A binder at this site on a DUF424 domain-containing protein faces mixed chemistry: strand backbone that needs hydrogen-bond partners, and greasy side chains lying among charged ones that are costly to strip of water. The binder is an antibody Fv. Every structure here is a model and every binding outcome a prediction drawn from it, not a measurement.

Target sequence: MAALVNGTTKTLSGSDPMPELLLNERDTAKGRLVSVCDADVLGEEFERGEVSLSIDPAFYDGPTADPQAVLDSLVRCDVANLVGNRAVGLAVEQGLVREESVLEFDGTRHAQLLRM

Starting design: VH: QVQLQESGPGLVKPSETLSLTCTVSGGFDTSIAYSWGWIRQPPGKGLEWIGSIYYRGRTLYNPSLKSRVTISVDTSKNQFSLKMNSMTAADTAVYYCARLLVLGPGMLARNPDSVKDYWGQGTLVTVSS VL: QSALTQPPSVSGAPGQRVAISCTGSSANIGLGGGVHWYQQLPRTAPKLLIYGNDKRPSGVPDRFSGSQSGTSASLVITGLQPEDEADYFCQSITIDSFAIVFGTGTKVTVL

Folding the sequences together gives this model.
């Protein structure tokens, strides 16, 4: 069962201990770009039909952040990319992302937020 | 297999609204990798994206055109449409409808055999008094 | 100004190699989903030639290849054929607005 830490757990969604959140913030010419992912999906690859989604550390890696820090960053951003059941769930619960815009992959969820 | 065809007027007067329809024979697919969009090309010039309908009906527009463009879909007729208000001579162009491959960060289309864009033949719209 | 910049024209003799550059910024090349390339033959609609920087849809000859480095991408045509005379456009999606952006276009002339 999913009590062990170090790499032993790709556990069932929703019922397991929640992974840490990683928050990456960047300034771009057009505004603030935020990436949020669950720590346990970093570097992984997920599939949906003929499409795959790779969680590239160059794009998603960042310091751990608690949920309030993540929400504060998402409220201020111009664009966000979210991967992971916790990261996406947090944004949907707070009304930052509509559930119908969530992309479901085999083993994770992905969503994008645009404030333009 | 899938074919797109633009329909609508070829001549529009200045300040009037352009209305174009794209008929998608074979119907819309539900792939997250594609969008259904409008692209225009002034004679002798390059391609300009106008806007697209994405998975589950999300619509995005070129920011420079957003204030005067509306894209809508009628799935029962296998059609999507463009309305562009306040036409000027600068809007004279060939207008294409298309199904475009759109991949976000980290996304990859895994099978080259299934990767295919579709474009209509294009329709010239002239804006002239 | 979000256009991707391409040279207006390049030329080569049959059998030669030509390369087309596509220059952008970190917002539209390098971190996103890759650069696509389209071929537009005279009086026809564009057609996807390369996707995701360097991948060919089935049916595209292997003399067409793509690459990306930094904030630039390149399309290379080797063994240039008369039927390759066309306009070529790069395309990306910006990561800071999700907008689809086309390059300025390059006319390839076969001498």
């Amino acid at each position: 069962m999913a009590a062990l830490v170090n790499g032993t757990t790709k556990t069932l969604s929703g019922s397991d201990p929640m992974p840490e959140l990683l928050l990456n913030e960047r300034d771009t010419a057009k505004g603030r770009l935020v990436s949020v992912c669950d720590a346990d999906v970093l570097g992984e690859e997920f599939e949906r039909g003929e499409v795959s989604l790779s969680i590239d550390p160059a794009f998603y890696d960042g310091p751990t952040a608690d949920p309030q820090a993540v929400l504060d960053s998402l409220v201020r951003c111009d664009v966000a990319n979210l991967v992971g059941n916790r990261a996406v769930g947090l944004a949907v619960e707070q009304g930052l992302v509509r559930e119908e815009s969530v992309l479901e992959f085999d083993g994770t969820r992905h969503a994008q937020l645009l404030r333009m | 297999q899938v074919q797109l065809q633009e329909s609508g007027p070829g001549l529009v007067k200045p300040s009037e609204t352009l209305s174009l329809t794209c008929t998608v024979s074979g119907g819309f697919d539900t792939s997250i990798a594609y969008s259904w969009g409008w692209i225009r090309q002034p004679p002798g010039k390059g391609l300009e994206w106008i806007g697209s309908i994405y998975y589950r009906g999300r619509t995005l527009y070129n920011p420079s055109l957003k204030s005067r463009v509306t894209i809508s879909v009628d799935t029962s007729k296998n059609q999507f449409s463009l309305k562009m208000n306040s036409m000027t001579a600068a809007d004279t162009a060939v207008y294409y409808c298309a199904r475009l491959l759109v991949l976000g960060p980290g996304m990859l289309a895994r099978n080259p055999d299934s990767v295919k864009d579709y474009w209509g033949q294009g329709t010239l719209v002239t804006v002239s008094s | 100004q979000s256009a991707l910049t391409q040279p207006p024209s390049v030329s080569g003799a049959p059998g030669q190699r030509v390369a087309i550059s596509c220059t952008g910024s970190s917002a539209n090349i390098g971190l996103g989903g890759g650069v696509h390339w389209y071929q537009q033959l005279p009086r026809t609609a564009p057609k996807l030639l390369i996707y995701g920087n360097d991948k060919r849809p089935s049916g595209v000859p292997d003399r067409f290849s793509g690459s990306q480095s930094g904030t630039s991408a390149s399309l290379v045509i080797t063994g240039l054929q008369p039927e390759d005379e066309a306009d070529y456009f790069c395309q990306s999606i910006t990561i800071d607005s999700f907008a689809i952006v086309f390059g300025t276009g390059t006319k390839v002339t076969v001498l």

Numbering runs sequentially along each chain. Binder residues are marked VH or VL, and unmarked residues belong to the target. Each round starts from the baseline, the best design so far.

## Round 1: VL 96 and 97

VL D96 hydrogen-bonds to T28 and rests against K30, while VL S97 only grazes the target. What does swapping them, VL D96S/S97D, do?

Computed binding drops sharply. The serine merely brushes Q112 and L114, the relocated aspartate finds no stable partner, and VL I95 leaves L33. The acid's exact placement seems to matter more than the loop's net charge.

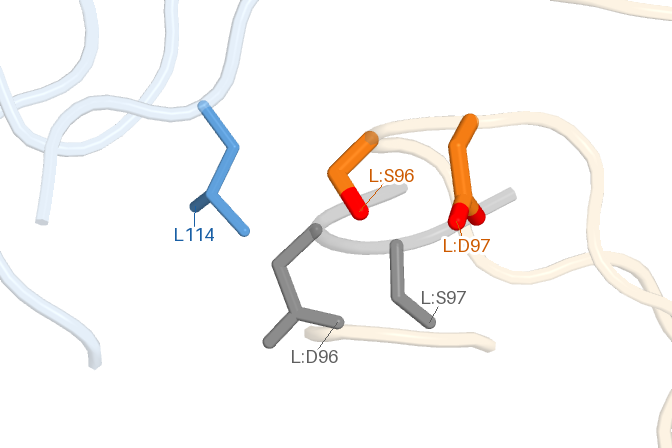
VL D96S/S97D near L114, with the old binder overlaid on the new pose, old side chains in gray, new in orange and target residues in blue. Dashes in these pictures mark polar contacts in a single prediction; the text follows the consensus of the predictions, so the two can differ.

## Round 2: VH 55 and 105

How does VH Y55F/P105D fare, given that the tyrosine hydrogen-bonds to R48 and touches L103, and the proline lies against F59?

The predicted loss is large. The model cannot place the binder reliably, so contacts offer no explanation. Removing a hydroxyl and putting a charge beside an aromatic ring are both plausible costs.

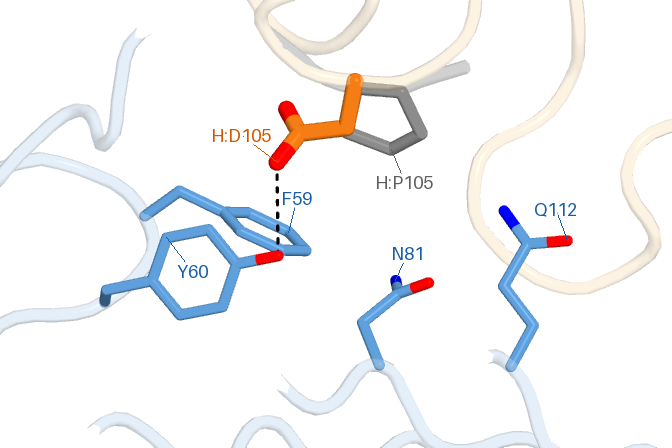
VH P105D with F59, Y60, N81 and Q112.

## Round 3: VH 32 and 58

VH I32 nestles among R48, V51, L103 and F105, and VH R58 skims Q112 and L114. What follows from VH I32Q/R58P?

Predicted affinity is lower. The binder shifts: glutamine keeps L103 and bonds to the E104 backbone, proline meets S101 and L103, and VH Y55 loses R48. The new contacts apparently fail to repay the lost ones.

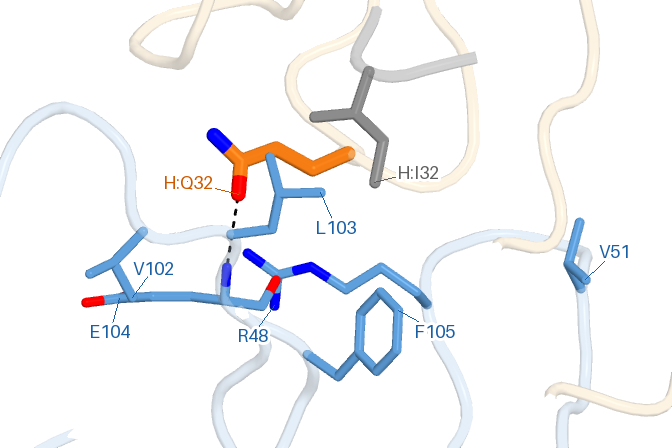
VH I32Q among R48, V51, L103, E104 and F105.

## Round 4: VH 108 and 109

In CDR-H3, VH L108 pairs backbone to backbone with S52, and VH A109 hardly reaches E50. What is the effect of VH L108K/A109M?

The predicted effect is positive, and both changes join the baseline. Lysine keeps the backbone bond, while methionine lies against E50. The added packing may help, as may a positive charge near an acidic stretch of the target.

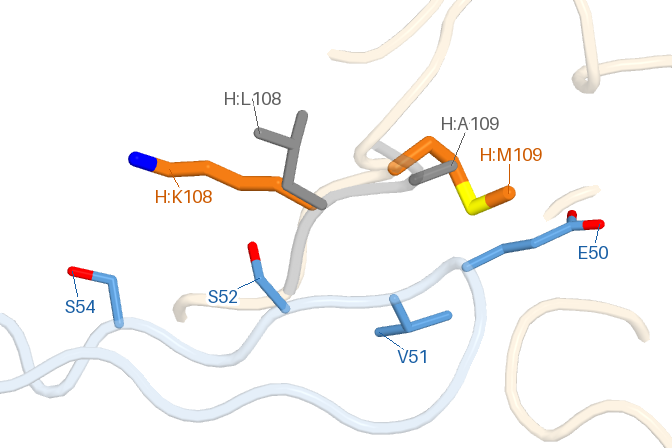
VH L108K/A109M beside E50, V51, S52 and S54.

## Round 5: VH 56 and VL 98

VH R56 bonds to the E100 backbone, and VL F98 covers V79, Q112 and L114. What happens with VH R56K and VL F98N?

Computed binding goes up, so both carry forward. Lysine scarcely meets E100, but asparagine hydrogen-bonds to Q112 and retains L114. VH L60 also gains L114, and VL L31 gains A58. A small amide may suit Q112 better than a ring, though neither change is tested alone.

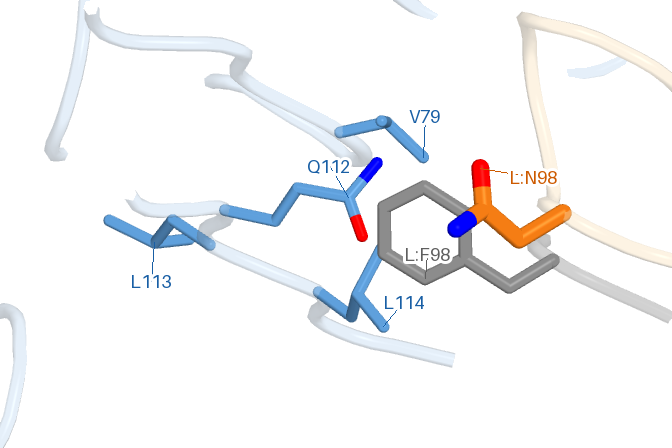
VL F98N with V79, Q112 and L114.

## Round 6: VH 108 and 114

What comes of VH K108I/S114E, where the lysine holds a backbone bond to S52 and the serine just brushes E50?

The design scores below the baseline. Isoleucine preserves the backbone bond, and glutamate sits against E50. Removing a positive charge and setting one acid beside another probably suits this acidic region poorly.

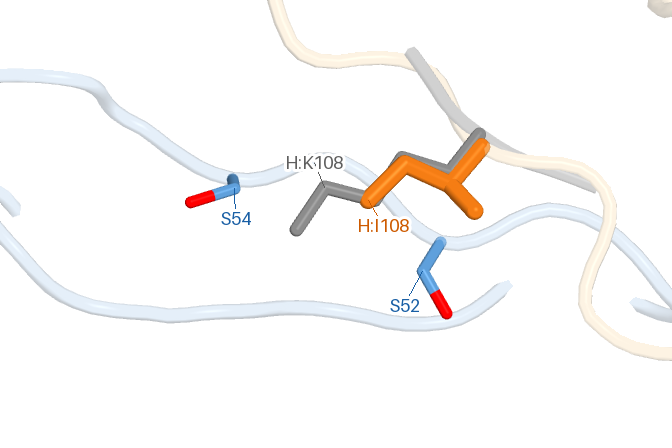
VH K108I next to S52 and S54.

## Round 7: VH 58 and VL 97

VH R58 now leans on L114, while VL S97 grazes V79 and M116. How does the design respond to VH R58N with VL S97G?

There is a predicted loss. Asparagine only skims E100, glycine has no lasting contact, and the binder moves, separating VH L60 from L114 and VH P105 from F59. The long arginine may help brace the pose, or glycine may loosen its loop.

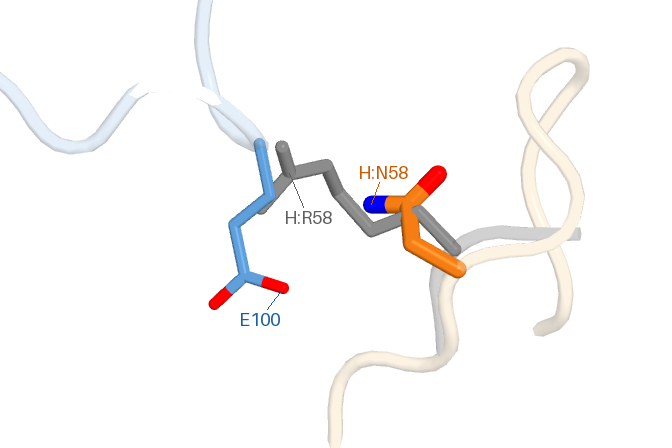
VH R58N near E100, with the old binder overlaid on the new pose.

## Round 8: VH 109 and VL 95

In this baseline VH M109 lightly touches E50 and V51, and VL I95 rests on L33 and F59. What do VH M109F and VL I95L bring?

Computed binding goes down. Phenylalanine settles on E50 and V51, but leucine abandons both of isoleucine's partners, and VH R58 and VH L60 leave L114. Since leucine is similarly greasy, shape may matter at VL 95.

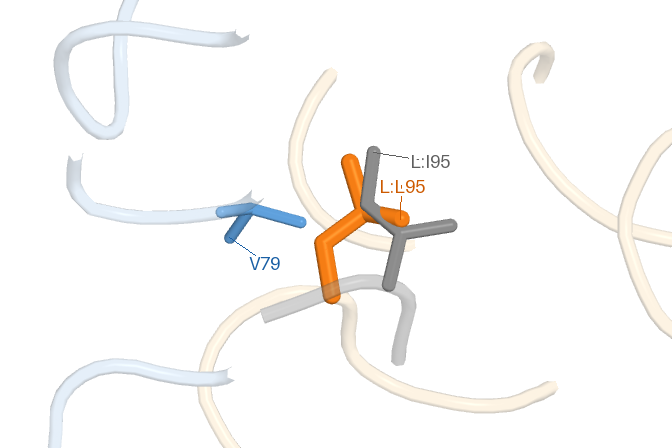
VL I95L near V79, with the old binder superimposed on the new pose.

## Round 9: VL 96 and 98

VL D96 hydrogen-bonds to T28 beside K30, and VL N98 to Q112. Where does VL D96A/N98Y land?

It scores below the baseline. Alanine moves to V79, while tyrosine contacts L103 and Q112 and bonds to H110. As in round 1, giving up the aspartate's polar contacts is a likely cost, although the bulky ring could contribute.

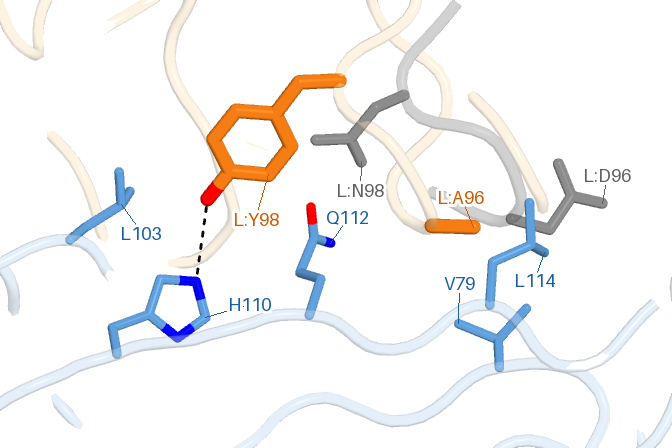
VL D96A/N98Y with V79, L103, H110 and Q112, the old binder overlaid on the new pose.

## Round 10: VH 32 and 107

VH I32 contacts R48, V51, L103 and F105, and VH M107 shares V51. What does VH I32W/M107H do here?

Predicted affinity is much lower. Tryptophan keeps the hydrophobic partners but loses R48, as does VH Y55, while histidine hydrogen-bonds to H110. The indole may crowd the patch, and histidine may be too polar for it.

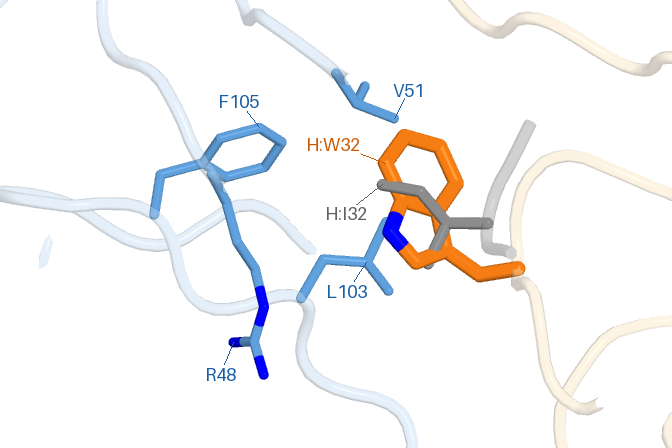
VH I32W among R48, V51, L103 and F105.

## Round 11: VH 114 and VL 95

What if VH S114N replaces a serine that grazes E50, and VL I95E replaces the isoleucine lying on L33 and F59?

The predicted effect is negative. Asparagine makes no consistent contact, and glutamate trades the nonpolar packing for a hydrogen bond to T28. A charged group seems a poor substitute against L33.

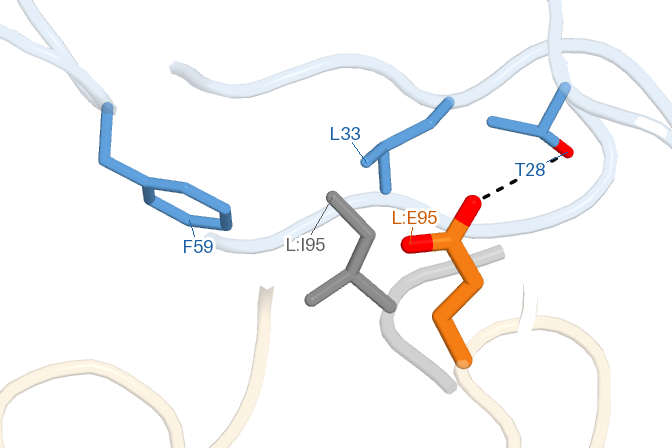
VL I95E with T28, L33 and F59.

## Round 12: VH 106 and VL 98

VH G106 pairs with the S54 backbone, and VL N98 engages Q112 and L114. How do VH G106E and VL N98P perform?

Computed binding falls steeply. Glutamate keeps the backbone bond and adds a hydrogen bond to Y60, but proline disengages and VH P105 loses F59. Proline cannot replace the amide's hydrogen bonding, and a side chain at VH 106 may distort the loop.

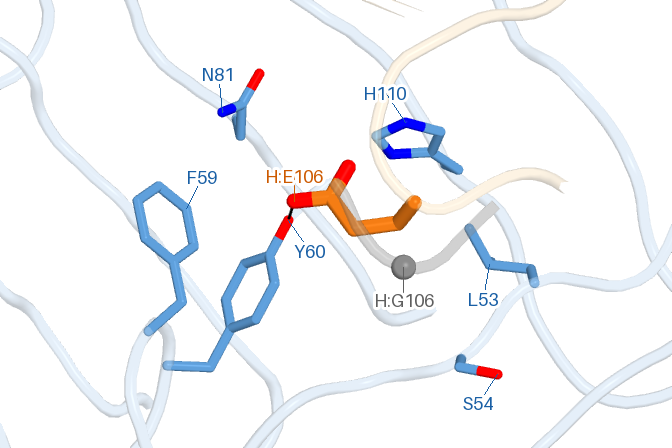
VH G106E near L53, S54, F59 and Y60.

## Round 13: VH 110 and VL 95

VH R110 forms a salt bridge with E47, bonds to the G49 and E50 backbones, and lies along V51 and S52. VL I95 touches L33 and F59. What results from VH R110S with VL I95V?

Predicted affinity is essentially unchanged, and the baseline stays. Serine keeps the E50 backbone pairing and adds another bond there, while valine holds L33. Unless the changes offset each other, the salt bridge looks dispensable and a smaller beta-branched residue adequate.

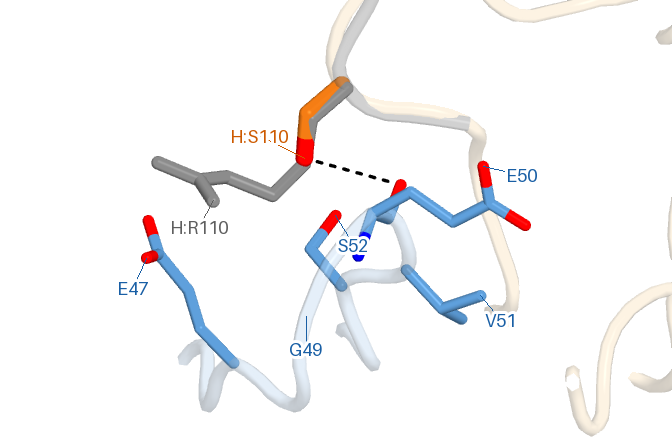
VH R110S beside E47, G49, E50 and S52.

## Round 14: VH 110 and VL 31

And what of VH R110N, again removing the arginine paired with E47, alongside VL L31A, which trims a leucine touching R26 and A58?

This pair brings a predicted loss. Asparagine bonds to the E50 backbone and S52, but alanine falls out of contact and VL D96 loses T28. Because serine appears tolerated at VH 110, the missing leucine is the likelier cause.

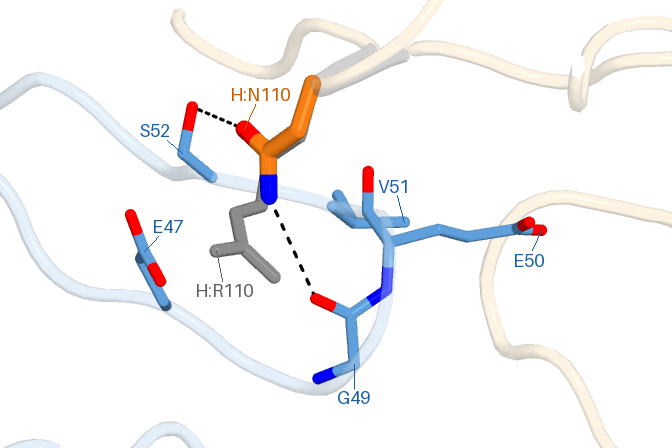
VH R110N beside E47, E50, V51 and S52.

## Round 15: VH 32 and 107

With VH I32 against R48, V51, L103 and F105, and VH M107 against V51 alone, how does VH I32V/M107F compare?

Predicted affinity is higher, and both changes enter the baseline. Valine keeps V51 and L103, while phenylalanine spreads across V51, L53, L103, F105 and H110. The ring probably fills this hydrophobic patch better, perhaps with the smaller valine making room.

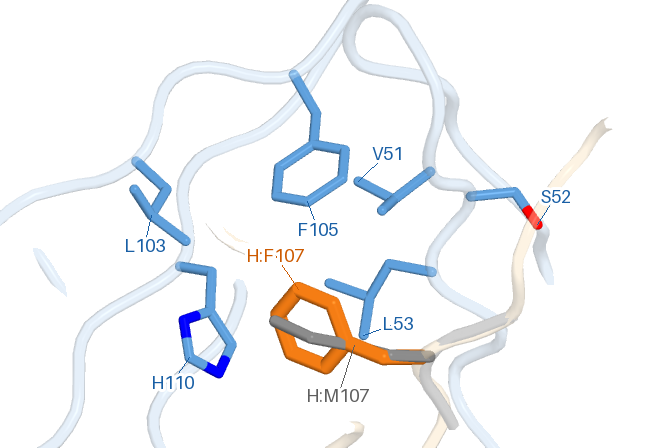
VH M107F among V51, L53, L103, F105 and H110.

## Round 16: VH 55 and 106

VH Y55 bonds to R48 and touches L103, and VH G106 pairs with S54. What does VH Y55F/G106L yield?

The design scores far below the baseline. Phenylalanine retains L103 but cannot hydrogen-bond to R48. Leucine keeps the backbone pairing and reaches L53, Y60 and H110, yet packing on S52 and T28 is lost elsewhere. Either the missing hydroxyl or the replaced glycine could be responsible, echoing rounds 2 and 12.

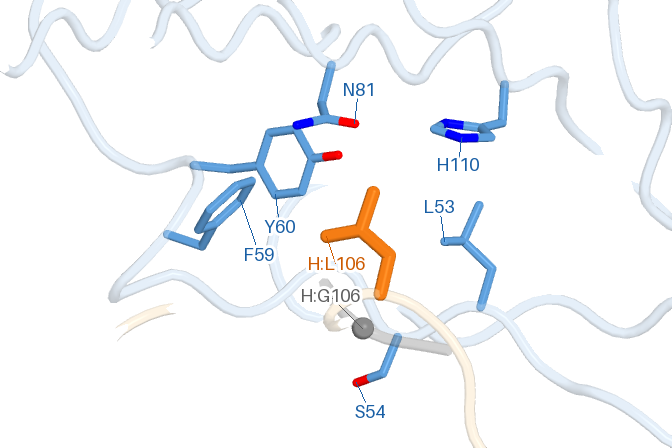
VH G106L near L53, S54, Y60 and H110.

## The resulting design

The best design is the round 15 baseline, carrying VH I32V/R56K/M107F/L108K/A109M and VL F98N. Its computed binding is far above the start's, and its interface is modelled with confidence.

Final sequence: VH: QVQLQESGPGLVKPSETLSLTCTVSGGFDTSVAYSWGWIRQPPGKGLEWIGSIYYKGRTLYNPSLKSRVTISVDTSKNQFSLKMNSMTAADTAVYYCARLLVLGPGFKMRNPDSVKDYWGQGTLVTVSS VL: QSALTQPPSVSGAPGQRVAISCTGSSANIGLGGGVHWYQQLPRTAPKLLIYGNDKRPSGVPDRFSGSQSGTSASLVITGLQPEDEADYFCQSITIDSNAIVFGTGTKVTVL

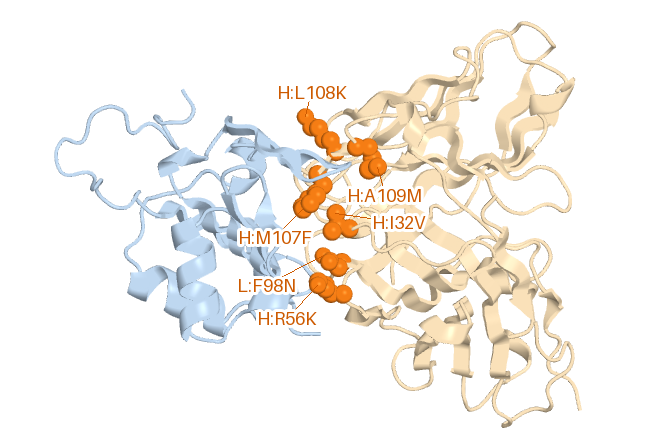
The whole final complex, with the target pale blue, the binder pale orange and side chains that differ from the start as orange spheres.

## What does this target want from a binder?

The predictions favor a CDR-H3 that pairs with the target's backbone, through VH 106, 108 and 110 opposite S54, S52 and E50. They prefer proline at VH 105 against F59, glycine at VH 106, and lysine and methionine at VH 108 and 109, while the side chain at VH 110 looks negotiable. The patch around V51 and L103 is best served by phenylalanine at VH 107, a compact aliphatic residue at VH 32, and tyrosine at VH 55 to reach R48.

Elsewhere they favor VH R58 and VH L60 against L114, leucine at VL 31, a beta-branched hydrophobe at VL 95, aspartate at VL 96 for T28 and K30, and a small amide at VL 98 for Q112.

They disfavor acids at VH 105, VH 114 or VL 95, a very bulky or polar residue at VH 32, large side chains at VH 106, and proline at VH 58 or VL 98. Because all changes come in pairs, each single-position preference remains an inference.